# Reading an antibody interface through its mutations

The target is a primosomal protein N' 3' DNA-binding domain-containing protein from unclassified Betaproteobacteria, possibly just one domain of it: MFTLEIGQELEFIEPTHTEDGVLIPKGTRVRVGFIMPELLESNVTLVVLSGKLPETLTVPRHIVTVHCRPIQKAG

The starting antibody Fv: VH: EVQLLESGGGLVQPGGSLRLSCAASGFTFSIYLMSWVRQAPGKGLEWVSAISGRRGNTYYADSVKGRFTISRDNSKNTLYLQMNSLRAEDTAVYYCAKDQGFFDYWGQGTLVTVSS VL: DIQMTQSPSSLSASVGDRVTITCRASQSIGLYLNWYQQKPGKAPKLLIYAADLLESGVPSRFSGSGSGTDFTLTISSLQPEDFATYYCQQGYGSFPYTFGQGTKVEIK

Folding the sequences together gives this model.
Amino acid sequence: MFTLEIGQELEFIEPTHTEDGVLIPKGTRVRVGFIMPELLESNVTLVVLSGKLPETLTVPRHIVTVHCRPIQKAG
Amino acid sequence: EVQLLESGGGLVQPGGSLRLSCAASGFTFSIYLMSWVRQAPGKGLEWVSAISGRRGNTYYADSVKGRFTISRDNSKNTLYLQMNSLRAEDTAVYYCAKDQGFFDYWGQGTLVTVSS
Amino acid sequence: DIQMTQSPSSLSASVGDRVTITCRASQSIGLYLNWYQQKPGKAPKLLIYAADLLESGVPSRFSGSGSGTDFTLTISSLQPEDFATYYCQQGYGSFPYTFGQGTKVEIK
């Protein structure tokens, strides 16, 4: 369980479909590009860091909190 | 392509009522916040009201709280603004906007004039 | 409420000039600052969100910077079509949203 913040790097822990039908594979790495921090039902804009998906994705906030985990920095 | 089309503006006397509509297409309407933003002639932009997509929670600027009611019909992809107890200072172009904390798409606006 | 103060209120510049518009928030809003362009008789158009992310289809001569309370919109080489009024807006997630008063950019 984690708190979403702008600039946070995340990884999808299970396959997820966007409302536009784009499949986000398990393991896809993203960065939070935009979120309204106090509005729990807002969408989250994600910047894709890996793979061949569209450059940005927009998904419901709860999808991110359920299907992603923070990336642990190596080093 | 995303389209937002406002209607329902017009001339109304102070104390009167008016209902604005905004027809949305080209995106999954039911999951996005929607906002009304207004602009008095020759003036800047003022946020008026928002409604969440999934739960329908409503939010209002203090200047309109208690007089305006925002609503939506997700089956018709339509946003509404019921405006009661209108005042001269409510005269403005009213824009419908797709809302993510930033407004990525706007309608063309509909003019509301409140005058004796 | 978070007050947004833009400066200048208006400016005149020549085609090719570098133009800078500033926006100051009355309290820290992190990166939750957006910029819009509005031409007479038209709806506003989103240029930049999250302080520095360029909206799709917006020319690369537009850029944003800043965080916290102080933000800047820059047009690196002003074009004739950039004649417009520019607004900043905070999207911090606590309503109400608020806009700056606007900056009118006029071409000399």

The site includes strand residues such as G33, F34, T45 and T58, along with loops bearing I6, E19, D20 and M36 through S42. Target residues have no prefix, while H: and L: mark the antibody's heavy and light chains, each numbered sequentially. Every structure and binding effect here is computed, not measured.

Each trial mutates the working design, the best so far. Initially that is the starting antibody, which has no reliable pose.

## H:T28→I

Can you tell me whether H:T28→I, in CDR-H1, improves or worsens binding?

Prediction: It worsens it. Neither version docks convincingly, so contacts cannot explain the cost of this greasier side chain.

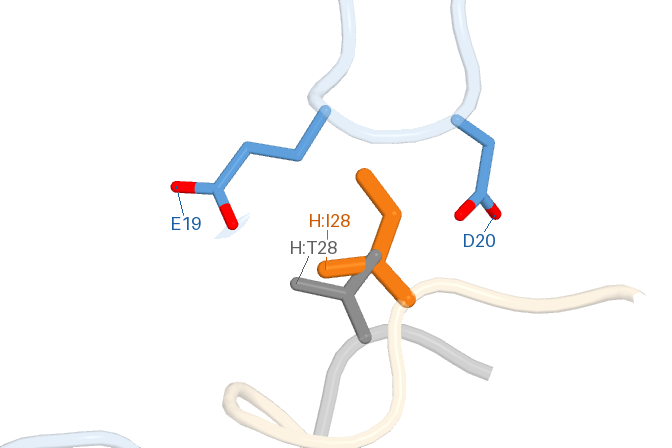
H:T28→I near E19 and D20, with the old side chain gray, the new orange and target residues blue. Here and below, any dashes link polar atoms that lie close in one sampled model; the text counts only contacts that most of the models share.

## L:Y92→L

Does L:Y92→L, in CDR-L3, help or hurt?

Prediction: It hurts. An aliphatic side chain replaces the ring, and the pose remains too uncertain to interpret.

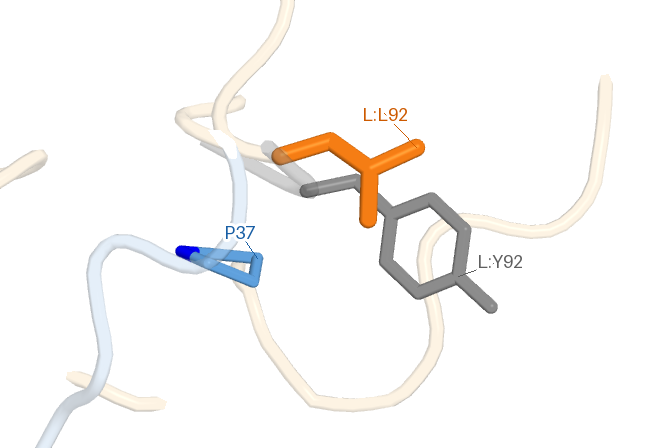
L:Y92→L near P37.

## L:Y32→F

Does binding survive L:Y32→F, in CDR-L1, intact?

Prediction: No, it weakens. Only a hydroxyl disappears, but without a dependable pose we cannot assign it a partner.

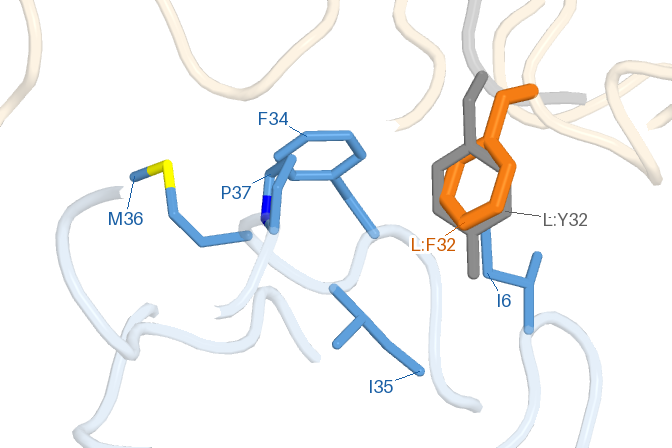
L:Y32→F with I6 and F34 through P37.

## L:Y32→P

Does L:Y32→P improve or worsen binding?

Prediction: It worsens it. Proline removes the aromatic ring and constrains the backbone, though the docking is still too doubtful to show whether either matters.

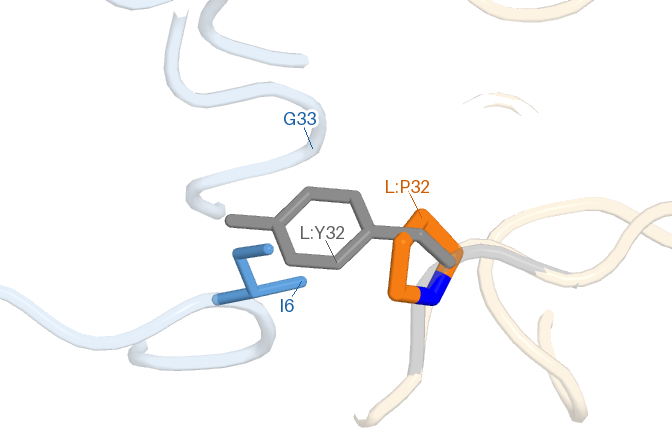
L:Y32→P near I6 and G33, with the old binder overlaid on the new pose.

## L:Y49→W

Does the framework mutation L:Y49→W help or hurt?

Prediction: It helps greatly. A credible pose emerges, with L:W49 lying against G33, F34, T45, V47 and T56. Glycine leaves room on a strand's surface, and the broad indole probably covers this patch better than tyrosine can. This becomes the working design.

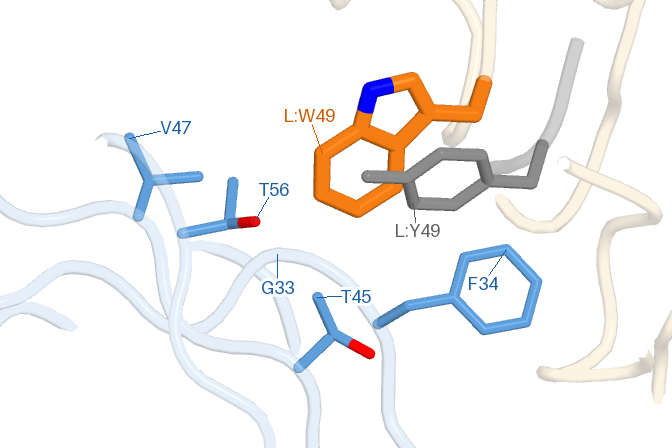
L:Y49→W with G33, F34, T45, V47 and T56.

## L:Y32→G

Does binding survive L:Y32→G intact?

Prediction: No, it weakens sharply. In the working design, L:Y32 rests against I6 and F34. Glycine offers no side chain to these hydrophobic residues, and the pose becomes unreliable.

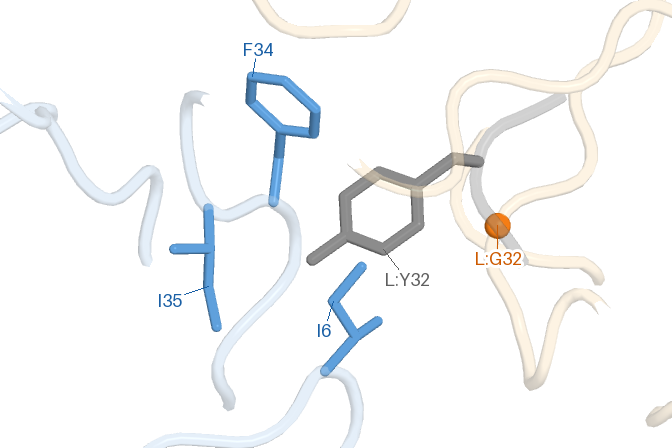
L:Y32→G with I6, F34 and I35.

## L:L31→Q

Can you tell whether L:L31→Q, in CDR-L1, improves or worsens binding?

Prediction: Neither; it looks neutral. Both side chains lean on I6, suggesting tolerance for polarity here. Hydrogen bonds appear from H:Y32 to T58 and from L:Y32 to the I35 backbone, without evident benefit. We keep leucine.

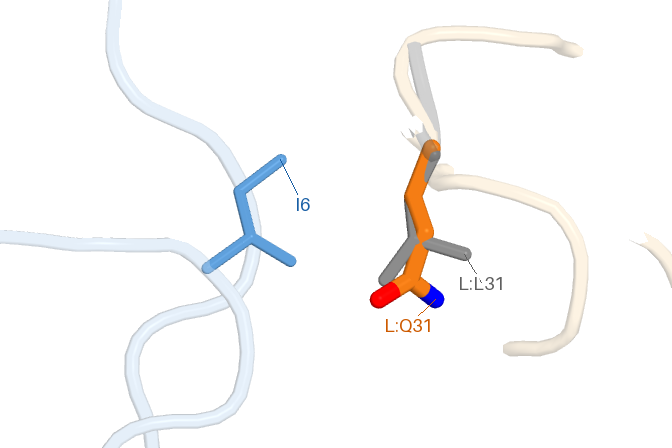
L:L31→Q beside I6.

## H:R54→F

Does H:R54→F, in CDR-H2, help or hurt?

Prediction: It hurts. Arginine forms salt bridges with E19 and E41 and a hydrogen bond with N43, whereas phenylalanine only grazes E41. H:S52 and H:N57 gain hydrogen bonds to E41, but apparently cannot replace the positive charge.

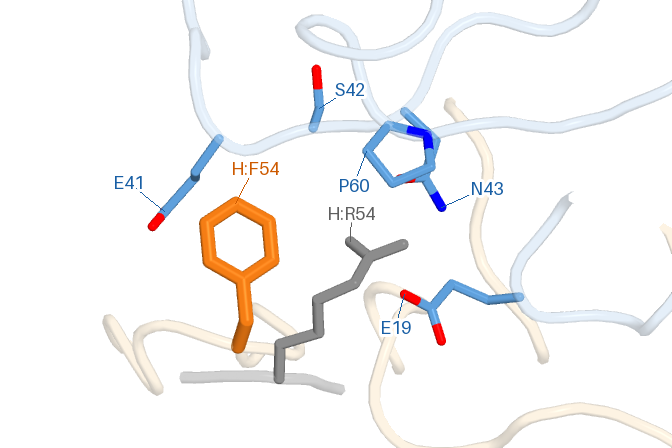
H:R54→F with E19, E41, S42, N43 and P60.

## H:I31→T

Does binding survive H:I31→T, in CDR-H1, intact?

Prediction: No, it weakens greatly. Both residues press against E19 and hydrogen-bond to N43 through their backbone. Elsewhere, H:L33 and H:Y59 even gain packing with L39, and H:N57 bonds to E41. The contacts do not explain this loss.

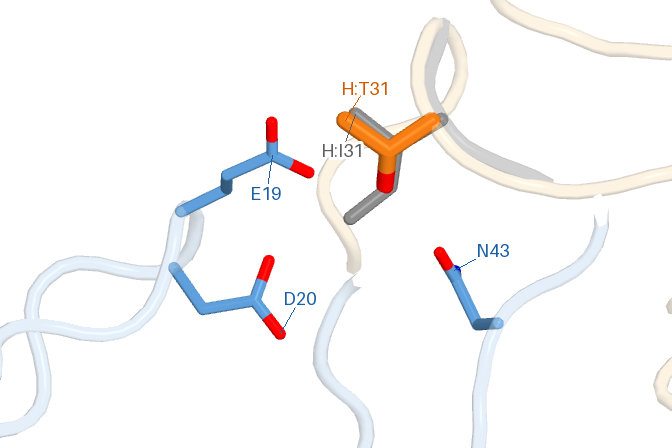
H:I31→T with E19, D20 and N43.

## L:G91→W

Does L:G91→W, in CDR-L3, improve or worsen binding?

Prediction: It worsens it severely. Glycine just brushes F34, and with tryptophan no trustworthy pose remains. The ring may lack room, or the loop may need glycine's flexibility.

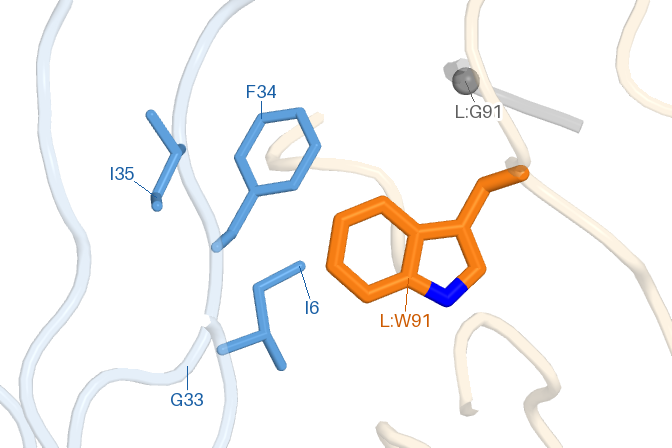
L:G91→W with I6, G33, F34 and I35.

## H:R54→M

Does H:R54→M help or hurt?

Prediction: It hurts badly, and the docking becomes uncertain. Methionine is long and flexible but cannot reproduce arginine's salt bridges to E19 and E41. Together with phenylalanine's result, this suggests that the acidic patch wants charge.

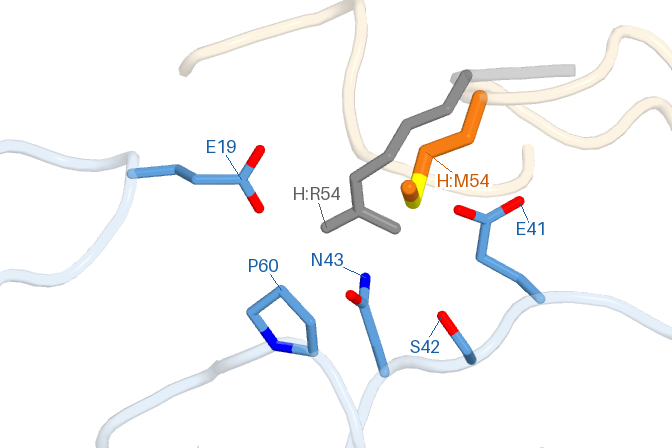
H:R54→M with E19, E41, S42, N43 and P60, the variant overlaid on the earlier design's pose.

## H:F102→Y

Does binding survive H:F102→Y, in CDR-H3, intact?

Prediction: Yes, and it improves. The ring still sits against F34 and T45, and tyrosine adds a hydrogen bond to T45 as H:Q100 loses its own. H:S52 and the H:R54 backbone also gain bonds to E41. The hydroxyl plausibly suits a surface where polar and hydrophobic groups meet. It joins L:W49 in the working design.

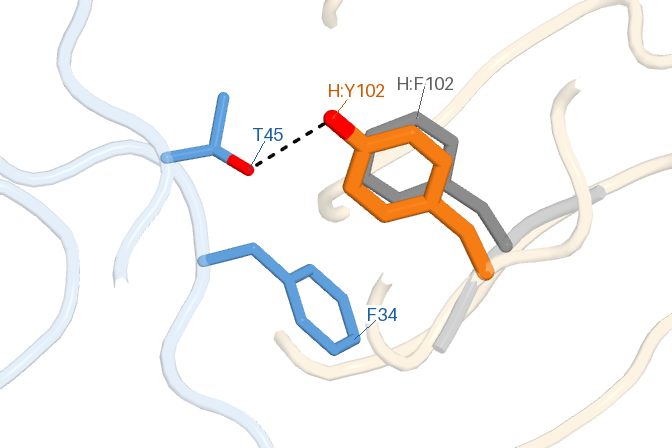
H:F102→Y with F34 and T45.

## H:L33→A

Can you tell me whether H:L33→A, in CDR-H1, improves or worsens binding?

Prediction: It improves it. Leucine contacts M36, while alanine meets L40 instead. H:A50 and H:S52 also close around L40, and H:Y59 hydrogen-bonds to the L39 backbone, although the recently gained E41 contacts disappear. The smaller side chain seems to open a pocket for L40. We carry this mutation forward too.

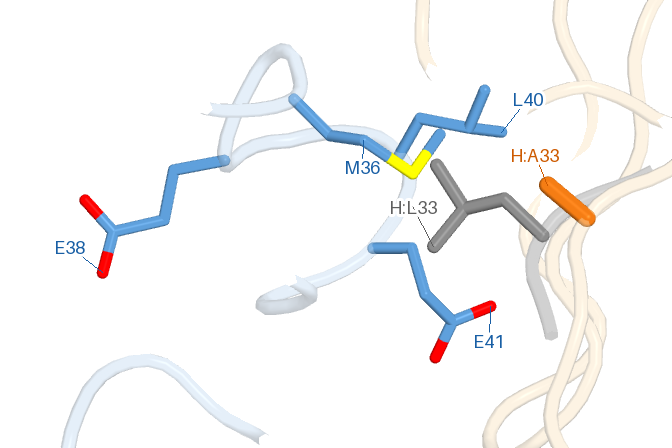
H:L33→A with M36, E38, L40 and E41.

## L:L53→I

Does L:L53→I, in CDR-L2, help or hurt?

Prediction: Neither. Leucine skims R31, G33 and V47, and isoleucine only G33 and V47. Such glancing contact probably makes branching unimportant. Leucine stays.

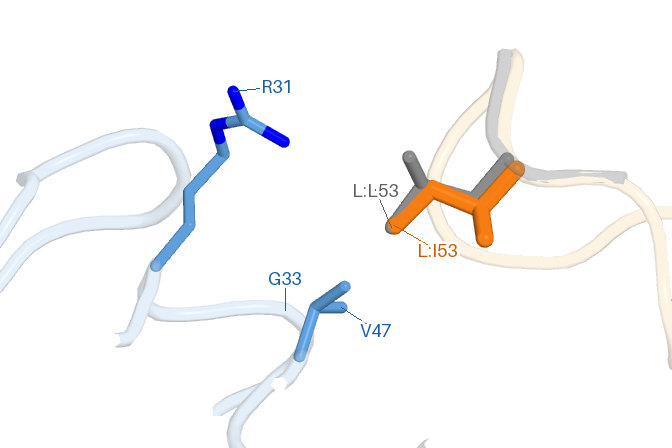
L:L53→I with R31, G33 and V47.

## L:G93→S

Does binding survive L:G93→S, in CDR-L3, intact?

Prediction: Yes, essentially unchanged. Either residue makes only faint contact with P37, so a small side chain seems tolerated. We retain glycine.

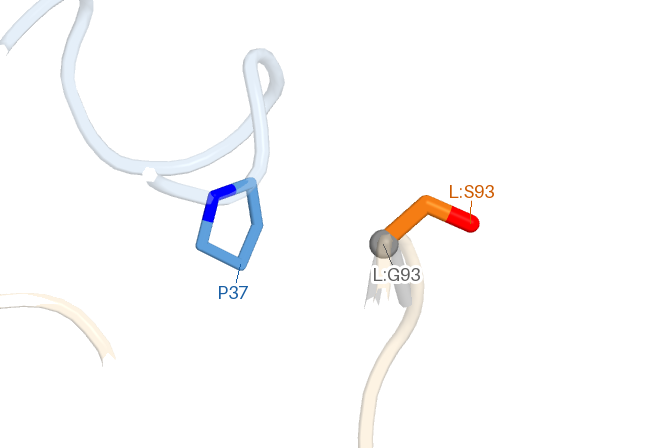
L:G93→S beside P37.

## H:I31→R

Does H:I31→R improve or worsen binding?

Prediction: It worsens it. Arginine preserves the E19 packing and the backbone bond to N43, adding salt bridges with E19 and D20 and a hydrogen bond to the E19 backbone. The H:R54 backbone regains E41, but H:Y102 loses its bond to T45. Since threonine also fares worse, isoleucine's hydrophobic shape may matter more than extra polar contacts.

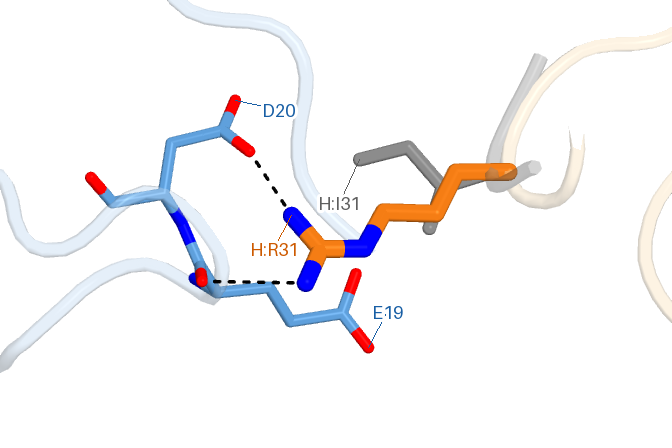
H:I31→R with E19 and D20.

## H:Y32→W

Does H:Y32→W, in CDR-H1, help or hurt?

Prediction: It hurts. Both rings lie against T58, but tryptophan loses tyrosine's hydrogen bond to D20. The bonds from H:I31 to N43 and H:Y102 to T45 also vanish, suggesting that the larger ring unsettles its surroundings.

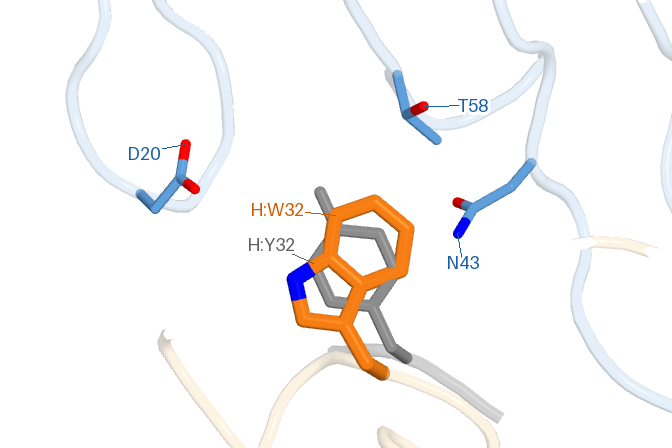
H:Y32→W with D20, N43 and T58.

## L:Y32→L

Does binding survive L:Y32→L intact?

Prediction: No, it weakens drastically. Tyrosine now spans I6, F34 and I35, while leucine fails to reach I35. Every substitution tried here fares worse, even phenylalanine in the poorly docked starting antibody, so both ring and hydroxyl may contribute.

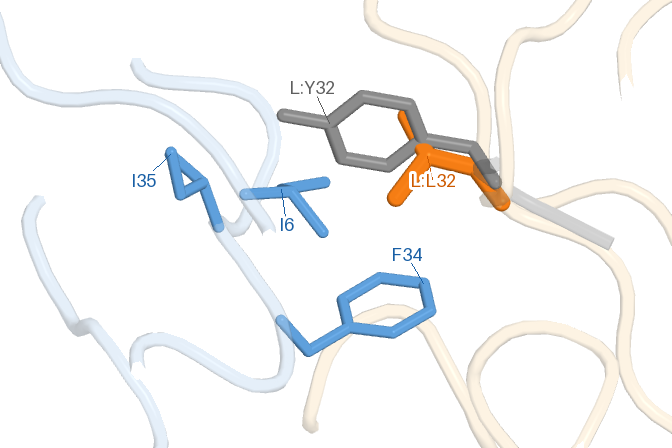
L:Y32→L with I6, F34 and I35.

## What the target asks of a binder

The best design carries L:Y49→W + H:F102→Y + H:L33→A. It has a confidently modelled interface and is predicted to bind far better than the starting antibody.

Its sequence: VH: EVQLLESGGGLVQPGGSLRLSCAASGFTFSIYAMSWVRQAPGKGLEWVSAISGRRGNTYYADSVKGRFTISRDNSKNTLYLQMNSLRAEDTAVYYCAKDQGYFDYWGQGTLVTVSS VL: DIQMTQSPSSLSASVGDRVTITCRASQSIGLYLNWYQQKPGKAPKLLIWAADLLESGVPSRFSGSGSGTDFTLTISSLQPEDFATYYCQQGYGSFPYTFGQGTKVEIK

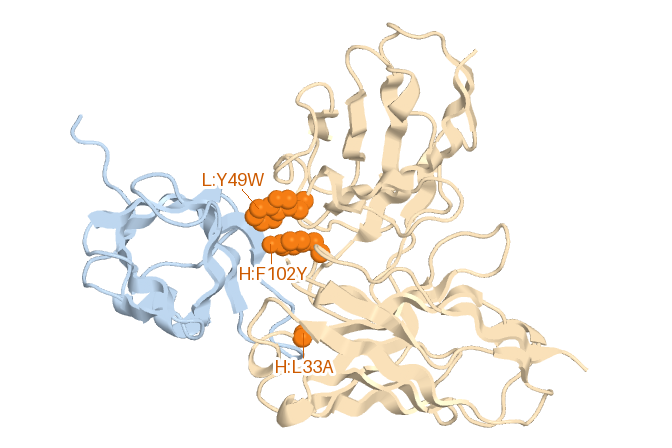
The final complex, with the target pale blue, the binder pale orange and the mutated side chains as orange spheres.

The predictions favor aromatic cover around F34: tryptophan at L:49 over the strands, tyrosine at L:32 against I6 and I35, and tyrosine at H:102 bonding to T45. They favor a small residue at H:33, leaving room for L40 among H:A50, H:S52, H:Y59 and L:F95. On the acidic side, they prefer arginine at H:54 for E19 and E41, isoleucine at H:31, and tyrosine at H:32 for D20.

L:31, L:53 and L:93 appear to tolerate the modest changes tried. The predictions argue against bulk at L:91, hydrophobic replacements for H:R54 and swapping either L:Y32 or H:Y32. They also caution against adding a charge merely because an opposite one lies nearby: at H:31, new salt bridges accompany weaker predicted binding.